The target is a DUF1805 domain-containing protein. Its binding site is a largely helical patch with neighbouring loops, mixing hydrophobic and charged side chains.

Target sequence: MVRVIPLQIEAWSAVGVEVILPKTTLLAITAGDGYIMCGALDVQLLNEKLKDRHIIAGRAVGVRTLQQLLDAPLESVTDAAEAIGIKVGMSGQEAICILAKAAS

The binder is an antibody Fv, numbered sequentially along each chain.

Starting sequences: VH: EVQLLESGGGLEQPGGSLRLSCVVSGFTLSEYPMNWVRQAPGKGLEWVAIIRRNGGNTYHADSVKGRFTISRDDSKNTLFLQMNNLRAEDTAVYYCTTGTLPPGPLEGAFWGQGTLVTVSS VL: DIVMTQSPLSLPVSPGEPASISCRSTQSFVGSTVIFIDWYLQKPGQSPQLLIYLVSNRASGVPDRFSGSGSGTYFTLKISRVEAEDFGVYYCVQTSQYPYTFGQGTKLEIK

Backbone model:
Amino acid sequence: MVRVIPLQIEAWSAVGVEVILPKTTLLAITAGDGYIMCGALDVQLLNEKLKDRHIIAGRAVGVRTLQQLLDAPLESVTDAAEAIGIKVGMSGQEAICILAKAAS
Amino acid sequence: EVQLLESGGGLEQPGGSLRLSCVVSGFTLSEYPMNWVRQAPGKGLEWVAIIRRNGGNTYHADSVKGRFTISRDDSKNTLFLQMNNLRAEDTAVYYCTTGTLPPGPLEGAFWGQGTLVTVSS
Amino acid sequence: DIVMTQSPLSLPVSPGEPASISCRSTQSFVGSTVIFIDWYLQKPGQSPQLLIYLVSNRASGVPDRFSGSGSGTYFTLKISRVEAEDFGVYYCVQTSQYPYTFGQGTKLEIK
């Protein structure tokens, strides 16, 4: 099952996505030109094999809900995310605000 | 290579009008927010207006609201500032700029060289 | 409107010495998720160039002798060792809410 949930974070709009699979739920939140995702995101792949796409993304581990994804510190970020000020240790909510501002 | 080139400045009388242009190359204008910032001679920087990317919401400083209008023509990769009912205090160099956050693949904030507007009777 | 006030307005310094410039806002950014405070350098006869964004991040190509910090209402740009190319006018700006507002500038000049 796929759920698409509009989110409002301070002045910023984002879209939450839940993909409910057998024994796992994939979580993502997108704003502007980037996204944050649960631990299933392969950040190293994005940086190495898909480098020329300049994918702006971060992941948080140990999250089971969209709210937890917003609250959790990012464990890893792509090089393109770091280039706009999204850093490891930053909350998912902080990253979403930066993504939305950069695109606004 | 990114370039921003302002034009359309000049001498005008109070109450007159000018239209500034900023021709952009090296990126697609509609993918980035664009700003006008001005600097009166010997003075600091003053933000004038912004047009947001895609869909194009605009915001203007109170000192110019109702008189100036930011706009863009994506087919010509050109940003505009329509300046009506000019006043002496509008005398400044006008810069176009991509804004304060570095855009993703551009890796920087870019500014034009500026165009001088002089409003004098 | 948020007013940004810089201090000092003029800062004479010899090459090789440190420099520190402050910027104070009339509105606290405590409680904001992200603080949109940036720093620019305008060298004589040139357009402004971005140095620091989001309080503390160096823009691409900016040397590590530049650093930014701050929170609440008080923000600082530091140069650990001033070099000849660093002279000019430094501006802070807030882009958290409209209208965007610049500080009045700090002229870094040779002592």
């Amino acid at each position: 099952m796929v759920r698409v949930i509009p989110l409002q974070i301070e002045a910023w709009s984002a879209v939450g996505v839940e993909v409910i699979l057998p024994k796992t739920t994939l979580l993502a939140i997108t704003a502007g030109d980037g996204y944050i995702m649960c631990g299933a995101l392969d950040v190293q792949l994005l940086n190495e094999k898909l480098k020329d796409r300049h994918i702006i993304a971060g992941r948080a581990v140990g999250v089971r809900t969209l709210q937890q994804l917003l609250d959790a510190p990012l464990e890893s970020v792509t090089d393109a995310a770091e280039a706009i000020g999204i850093k490891v240790g930053m909350s998912g909510q902080e990253a979403i605000c930066i993504l939305a501002k950069a695109a606004s | 290579e990114v370039q921003l080139l302002e034009s359309g400045g000049g001498l005008e009388q109070p109450g007159g009008s000018l239209r500034l242009s900023c021709v952009v190359s090296g990126f697609t204008l509609s993918e980035y927010p664009m700003n006008w910032v001005r600097q009166a001679p010997g003075k600091g920087l003053e933000w004038v207006a912004i047009i947001r990317r895609n869909g194009g919401n605009t915001y203007h400083a109170d000192s110019v609201k109702g008189r100036f209008t930011i706009s863009r023509d994506d087919s010509k990769n050109t940003l505009f500032l329509q300046m009506n009912n000019l006043r002496a205090e509008d005398t400044a160099v006008y810069y176009c700029t991509t804004g304060t956050l570095p855009p993703g693949p551009l890796e920087g904030a870019f500014w034009g060289q500026g165009t001088l507007v002089t409003v004098s009777s | 409107d948020i007013v940004m006030t810089q201090s000092p307005l003029s800062l004479p310094v010899s090459p090789g010495e440190p420099a520190s410039i402050s910027c104070r806002s009339t509105q606290s950014f405590v409680g904001s998720t992200v603080i949109f405070i940036d720093w620019y350098l305008q060298k004589p006869g040139q357009s402004p160039q971005l140095l620091i964004y989001l309080v503390s991040n160096r823009a691409s190509g900016v040397p590590d002798r530049f650093s930014g910090s701050g929170s609440g209402t008080y923000f600082t740009l530091k140069i650990s060792r001033v070099e000849a190319e660093d002279f000019g006018v430094y501006y802070c700006v807030q882009t958290s809410q409209y209208p965007y507002t610049f500080g009045q500038g700090t002229k870094l000049e040779i002592k």

All structures and binding outcomes here are computed predictions, and none comes from an assay. Each step mutates the incumbent, the best design so far.

## Step 1

Is the variant with heavy glycine 104 to phenylalanine and light valine 34 to glutamate a poorer binder than the starting design? The glycine grazes target Ile84, and the valine rests against target Glu94, Cys97 and Ile98.

Yes, it is predicted to be far poorer, with no reliable binding pose. Placing a negative charge beside target Glu94 or crowding the heavy loop could each be responsible.

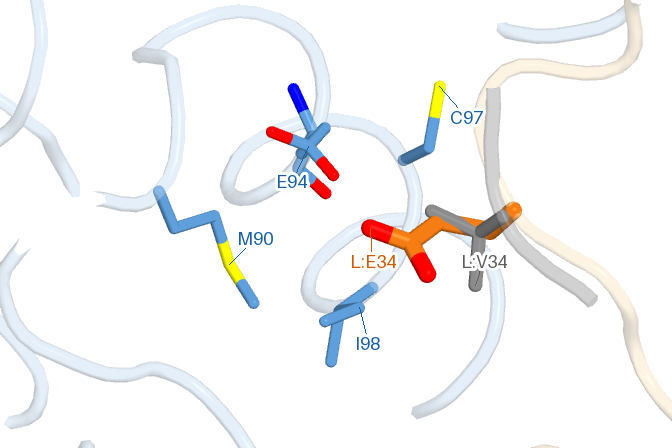
Light valine 34 (gray) to glutamate (orange), with target Met90, Glu94, Cys97 and Ile98 in blue. Dashes in these pictures mark polar contacts in a single prediction; the description keeps to bonds found in a majority of the models.

## Step 2

Can I order light phenylalanine 36 to asparagine without worrying about losing binding? The ring lies against target Lys101.

No, predicted binding drops sharply, and the complex becomes uncertain. A small amide probably cannot cover the lysine's hydrocarbon stem as the ring does.

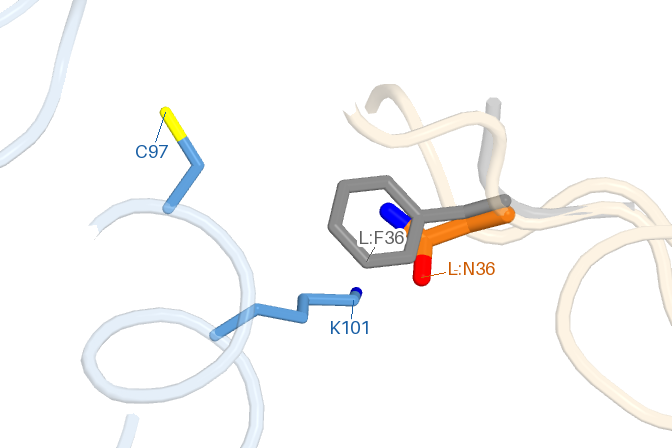
Light phenylalanine 36 to asparagine, overlaid on the earlier pose beside target Cys97 and Lys101.

## Step 3

Do heavy arginine 53 to tryptophan and heavy proline 105 to isoleucine make a weaker or stronger partner? The arginine forms a salt bridge with target Asp33 and touches Ala103, while the proline meets target His54.

Much weaker, the prediction suggests, with no dependable pose. Losing the salt bridge is a plausible cause, though replacing the rigid proline may also matter.

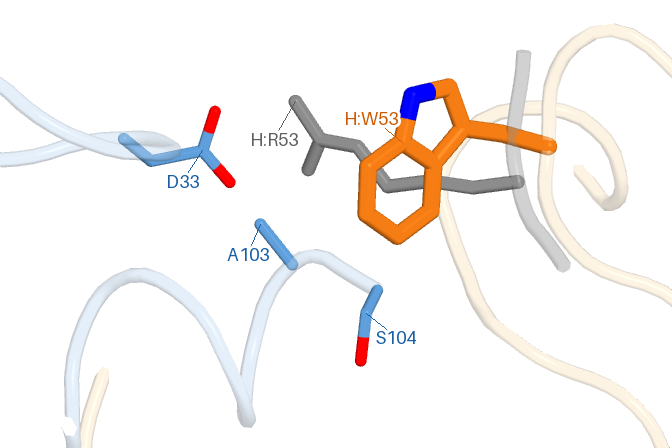
Heavy arginine 53 to tryptophan, overlaid on the earlier pose beside target Asp33, Ala103 and Ser104.

## Step 4

Do heavy proline 102 to isoleucine and light phenylalanine 36 to aspartate give a poorer binder? The proline brushes target Ala83 and Ile84, and the ring covers target Lys101.

Yes, far poorer in the prediction, which cannot place the antibody reliably. Aspartate could in principle pair with the lysine, but charge seems no substitute for the ring. The proline's share is unknown.

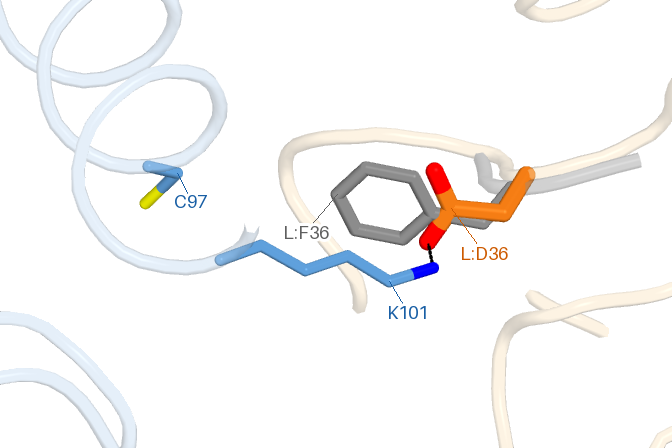
Light phenylalanine 36 to aspartate, with target Cys97 and Lys101.

## Step 5

Can I change heavy glutamate 107 to glutamine without losing binding? The glutamate has no lasting contact with the target.

Yes, binding is predicted to improve, and this variant becomes the incumbent. Glutamine lightly touches target His54 and Ala83. It keeps glutamate's size and polarity, so the gain may come from removing an unpaired charge near the interface.

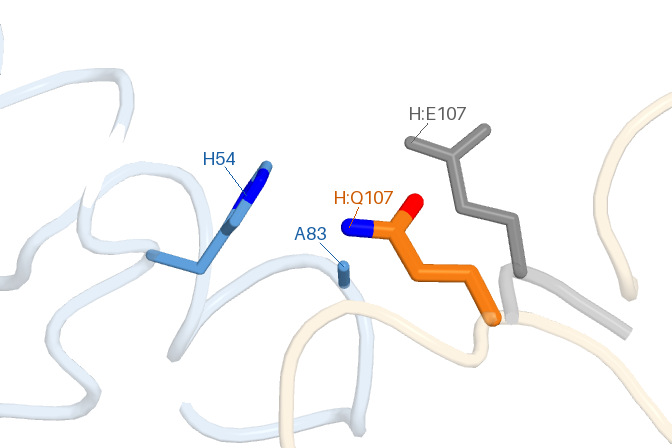
Heavy glutamate 107 to glutamine, with target His54 and Ala83.

## Step 6

Does heavy arginine 53 to glutamine make a weaker or stronger partner? The arginine pairs with target Asp33 and leans on Ala103.

Far weaker, by computation, and no clear pose emerges. Glutamine can hydrogen-bond but is shorter and neutral, so this single mutation points to the salt bridge as important.

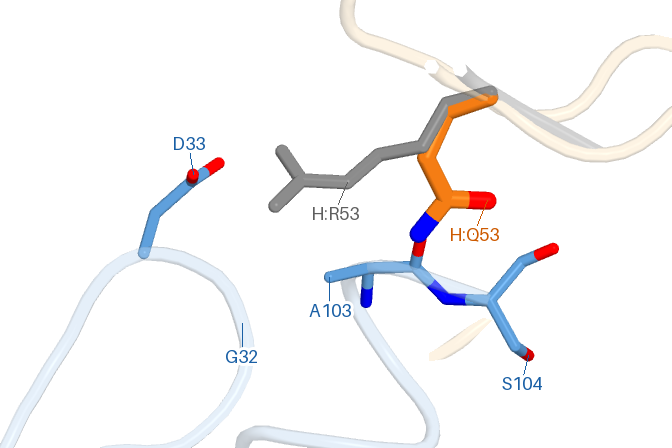
Heavy arginine 53 to glutamine, overlaid on the earlier pose beside target Asp33, Ala103 and Ser104.

## Step 7

Does heavy glycine 99 to asparagine give a poorer binder than the incumbent? The glycine makes no consistent target contact.

No, it is predicted to be equivalent, and the incumbent stays. Asparagine hydrogen-bonds to the backbone of target Ser104, but a bond to the last residue of a chain, often a mobile one, may be worth little.

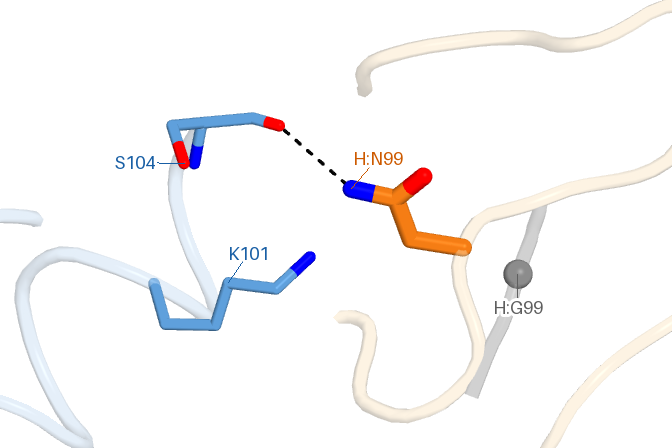
Heavy glycine 99 to asparagine, with target Lys101 and Ser104.

## Step 8

Can I safely order heavy proline 105 to arginine with light phenylalanine 36 to asparagine? The old residues sit against target His54 and Lys101, respectively.

No, expected binding falls steeply, and the pose is unresolved. The light mutation did this alone in step 2, so little can be learned about the arginine.

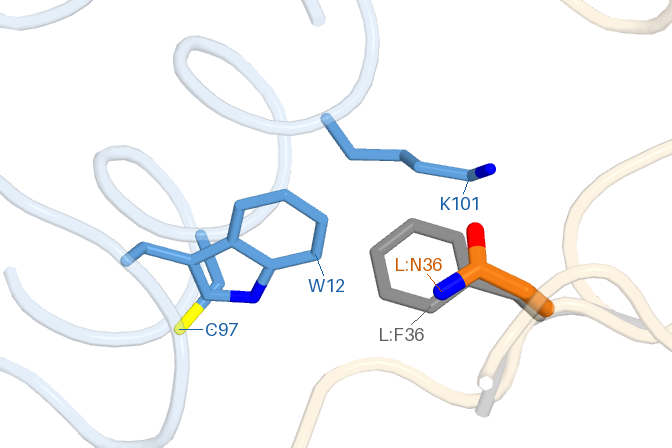
Light phenylalanine 36 to asparagine, overlaid on the earlier pose beside target Trp12, Cys97 and Lys101.

## Step 9

Does heavy leucine 101 to proline make a weaker or stronger partner? In the incumbent, the leucine nestles against target Ile84.

Apparently neither, as modelled, so leucine stays. Proline only skims target Ala83 and Ile84, suggesting that close packing here is dispensable.

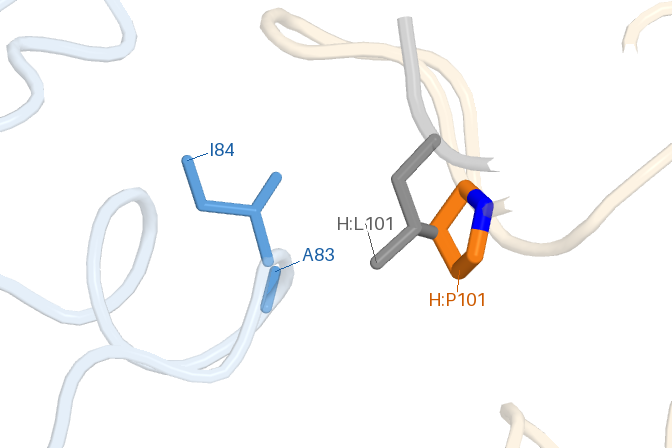
Heavy leucine 101 to proline, with target Ala83 and Ile84.

## Step 10

Does light glycine 31 to isoleucine give a poorer binder? The glycine just reaches target Glu10.

Yes, a far poorer one is predicted, with no trustworthy pose. So faint a contact does not explain the loss. The loop may need a backbone shape that glycine allows and branched isoleucine resists.

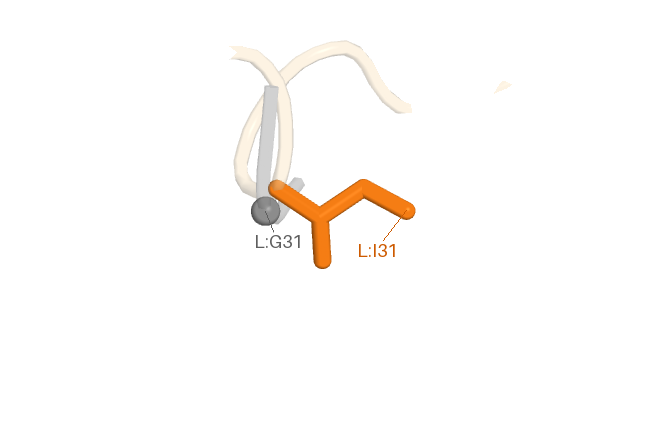
Light glycine 31 to isoleucine, with no target residue close enough to draw.

## Step 11

Can I order heavy threonine 100 to serine with light serine 96 to asparagine and keep binding? Neither old residue steadily touches the target.

Yes, computed binding improves, and both mutations join the incumbent. The new residues make no steady contact either, so contacts do not explain the gain, and neither mutation can take individual credit.

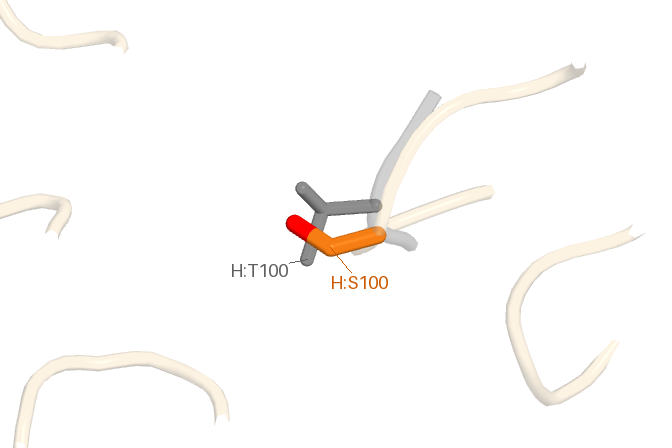
Heavy threonine 100 to serine, with no target residue close enough to draw.

## Step 12

On this new incumbent, does heavy glycine 99 to asparagine make a weaker or stronger partner? The glycine still lacks a steady target contact.

Neither, according to the prediction, and the mutation is set aside. Asparagine now merely brushes target Ser104, probably too little to matter.

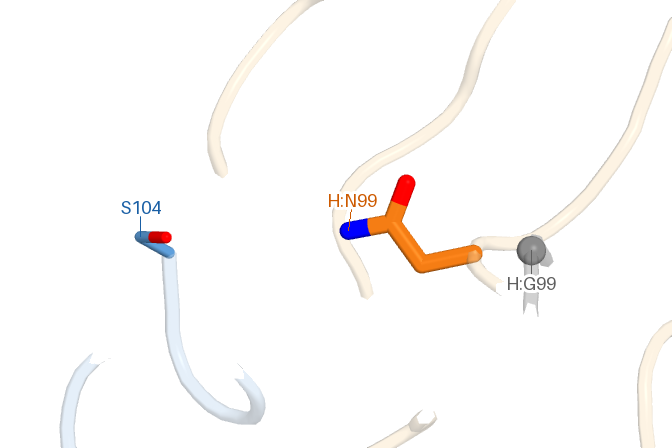
Heavy glycine 99 to asparagine, with target Ser104.

## Step 13

Does light serine 32 to asparagine give a poorer binder? The serine grazes target Glu10.

No, predicted binding is about equal, and serine stays. Asparagine makes the same faint contact, which suggests room for different small polar residues. Elsewhere, heavy Arg53 loses a hydrogen bond to the backbone of target Ala103, with no evident net cost.

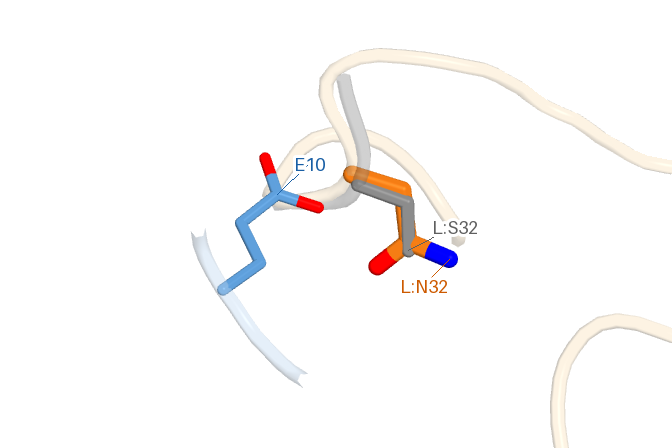
Light serine 32 to asparagine, with target Glu10.

## Step 14

Can I combine heavy glycine 99 to asparagine with heavy proline 102 to leucine without losing binding? The glycine has no regular target contact, and the proline skims target Ile84.

Yes, binding is expected to improve, and both are carried forward. Asparagine makes no steady contact, leucine only skims target Ile84, and light Thr33 stops packing against target Cys97, so contacts leave the gain unexplained. Since asparagine alone changed little, leucine probably contributes, by itself or with it, perhaps by reshaping the loop.

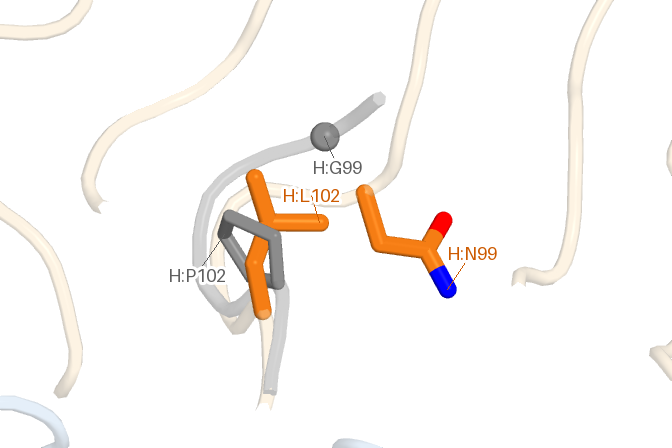
Heavy proline 102 to leucine and glycine 99 to asparagine, with no target residue close enough to draw.

## Step 15

Do heavy proline 103 to glycine and light valine 34 to lysine make a weaker or stronger partner? The proline rests on target Asp33, and the valine on target Glu94, Cys97 and Ile98.

Much weaker in the prediction, with no settled pose. Together with step 1, this hints that the valine's partly hydrophobic niche suits neither charge. Both steps carry a second mutation, however, and here glycine may loosen the heavy loop.

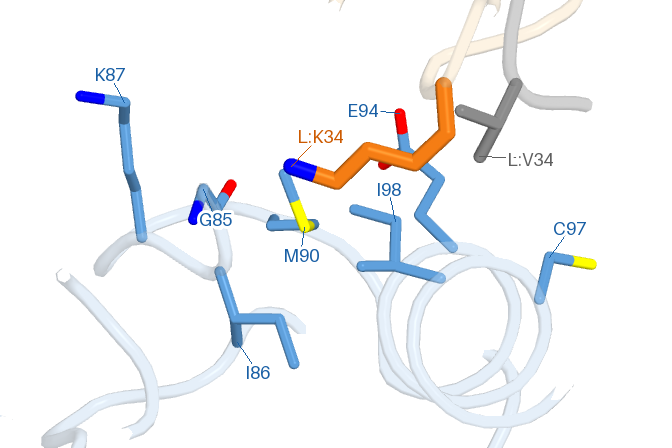
Light valine 34 to lysine, overlaid on the earlier pose beside target residues including Glu94, Cys97 and Ile98.

## Step 16

Does heavy glutamine 107 to isoleucine give a poorer binder than the incumbent? The glutamine now packs against target Ala83.

Yes, it is modelled as far poorer. Isoleucine holds no steady target contact, although light Thr33 regains its contact with target Cys97. With glutamate also less favored, this position seems to suit a long, neutral, polar side chain.

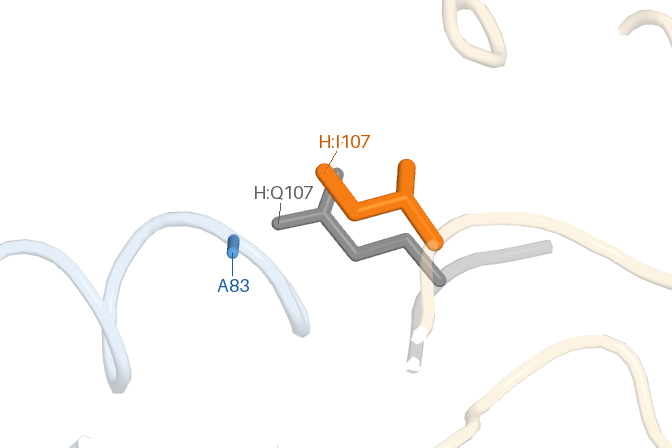
Heavy glutamine 107 to isoleucine, with target Ala83.

## Step 17

Can I order heavy arginine 52 to valine with light threonine 33 to glycine and keep binding? The arginine lies against target Ser104. The threonine hydrogen-bonds to target Glu10 and Gln93, adds a backbone bond to Glu10, and touches Glu94.

No, predicted binding drops greatly. Valine still meets target Ser104, whereas glycine keeps only a slight touch on target Glu94. The lost hydrogen bonds are the likelier cause, though neither mutation is tested alone.

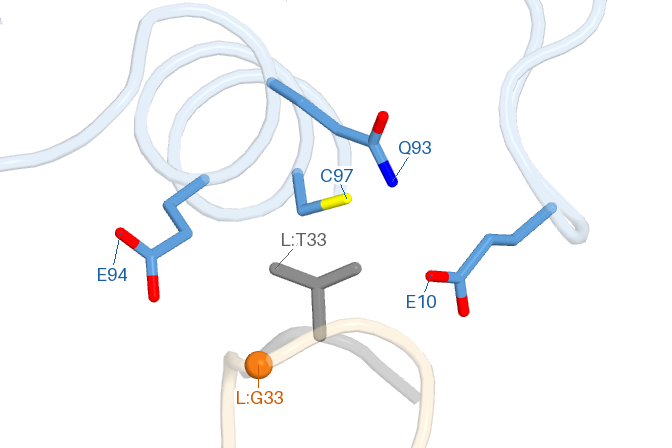
Light threonine 33 to glycine, with target Glu10, Gln93, Glu94 and Cys97.

## Step 18

Do light serine 32 to threonine and light threonine 95 to tryptophan make a weaker or stronger partner? The serine brushes target Glu10, and the backbone of light Thr95 hydrogen-bonds to target Lys101.

Apparently neither, by computation, so the incumbent stays. Light Thr32 hydrogen-bonds to target Glu10, while tryptophan keeps the backbone bond and adds packing against the lysine. These extra contacts may only repay the cost of displacing water and fitting a large ring.

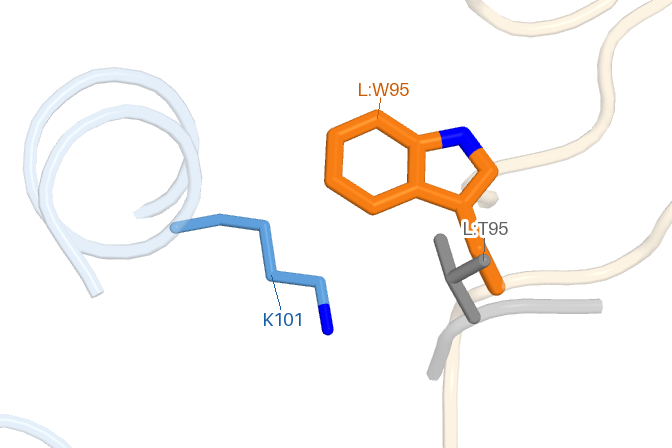
Light threonine 95 to tryptophan, with target Lys101.

## The resulting design

Which design is best overall?

The step 14 design, which is predicted to bind far better than the start. It carries heavy glycine 99 to asparagine, threonine 100 to serine, proline 102 to leucine and glutamate 107 to glutamine, plus light serine 96 to asparagine.

Final sequences: VH: EVQLLESGGGLEQPGGSLRLSCVVSGFTLSEYPMNWVRQAPGKGLEWVAIIRRNGGNTYHADSVKGRFTISRDDSKNTLFLQMNNLRAEDTAVYYCTTNSLLPGPLQGAFWGQGTLVTVSS VL: DIVMTQSPLSLPVSPGEPASISCRSTQSFVGSTVIFIDWYLQKPGQSPQLLIYLVSNRASGVPDRFSGSGSGTYFTLKISRVEAEDFGVYYCVQTNQYPYTFGQGTKLEIK

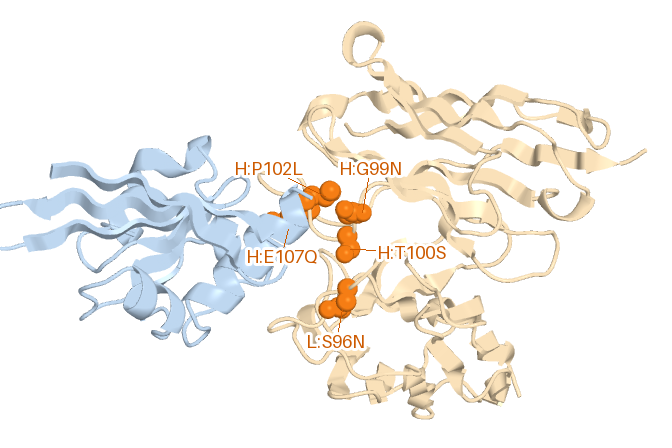
The final complex, with the target pale blue, the binder pale orange and side chains that differ from the start as orange spheres.

## What does this target want from a binder?

The predictions most clearly favor a long, positive side chain at heavy 53 for target Asp33, an aromatic ring at light 36 against target Lys101, neutral glutamine at heavy 107 beside target Ala83, and glycine at light 31. Paired mutations suggest, less firmly, keeping light Thr33 for hydrogen bonds to target Glu10 and Gln93, and small, hydrophobic light Val34 against target Cys97 and Ile98.

The modelled interface also uses light Tyr53, Leu54 and Tyr100, which are never mutated, and heavy Pro103 and Pro105, which are never mutated alone. Heavy 99 to 102 and light 32, 95 and 96 leave room for change, although extra contacts there do not guarantee a gain.

The predictions argue against removing the charge at heavy 53, putting small polar residues at light 36, or placing isoleucine at light 31 or heavy 107, and probably against either charge at light 34.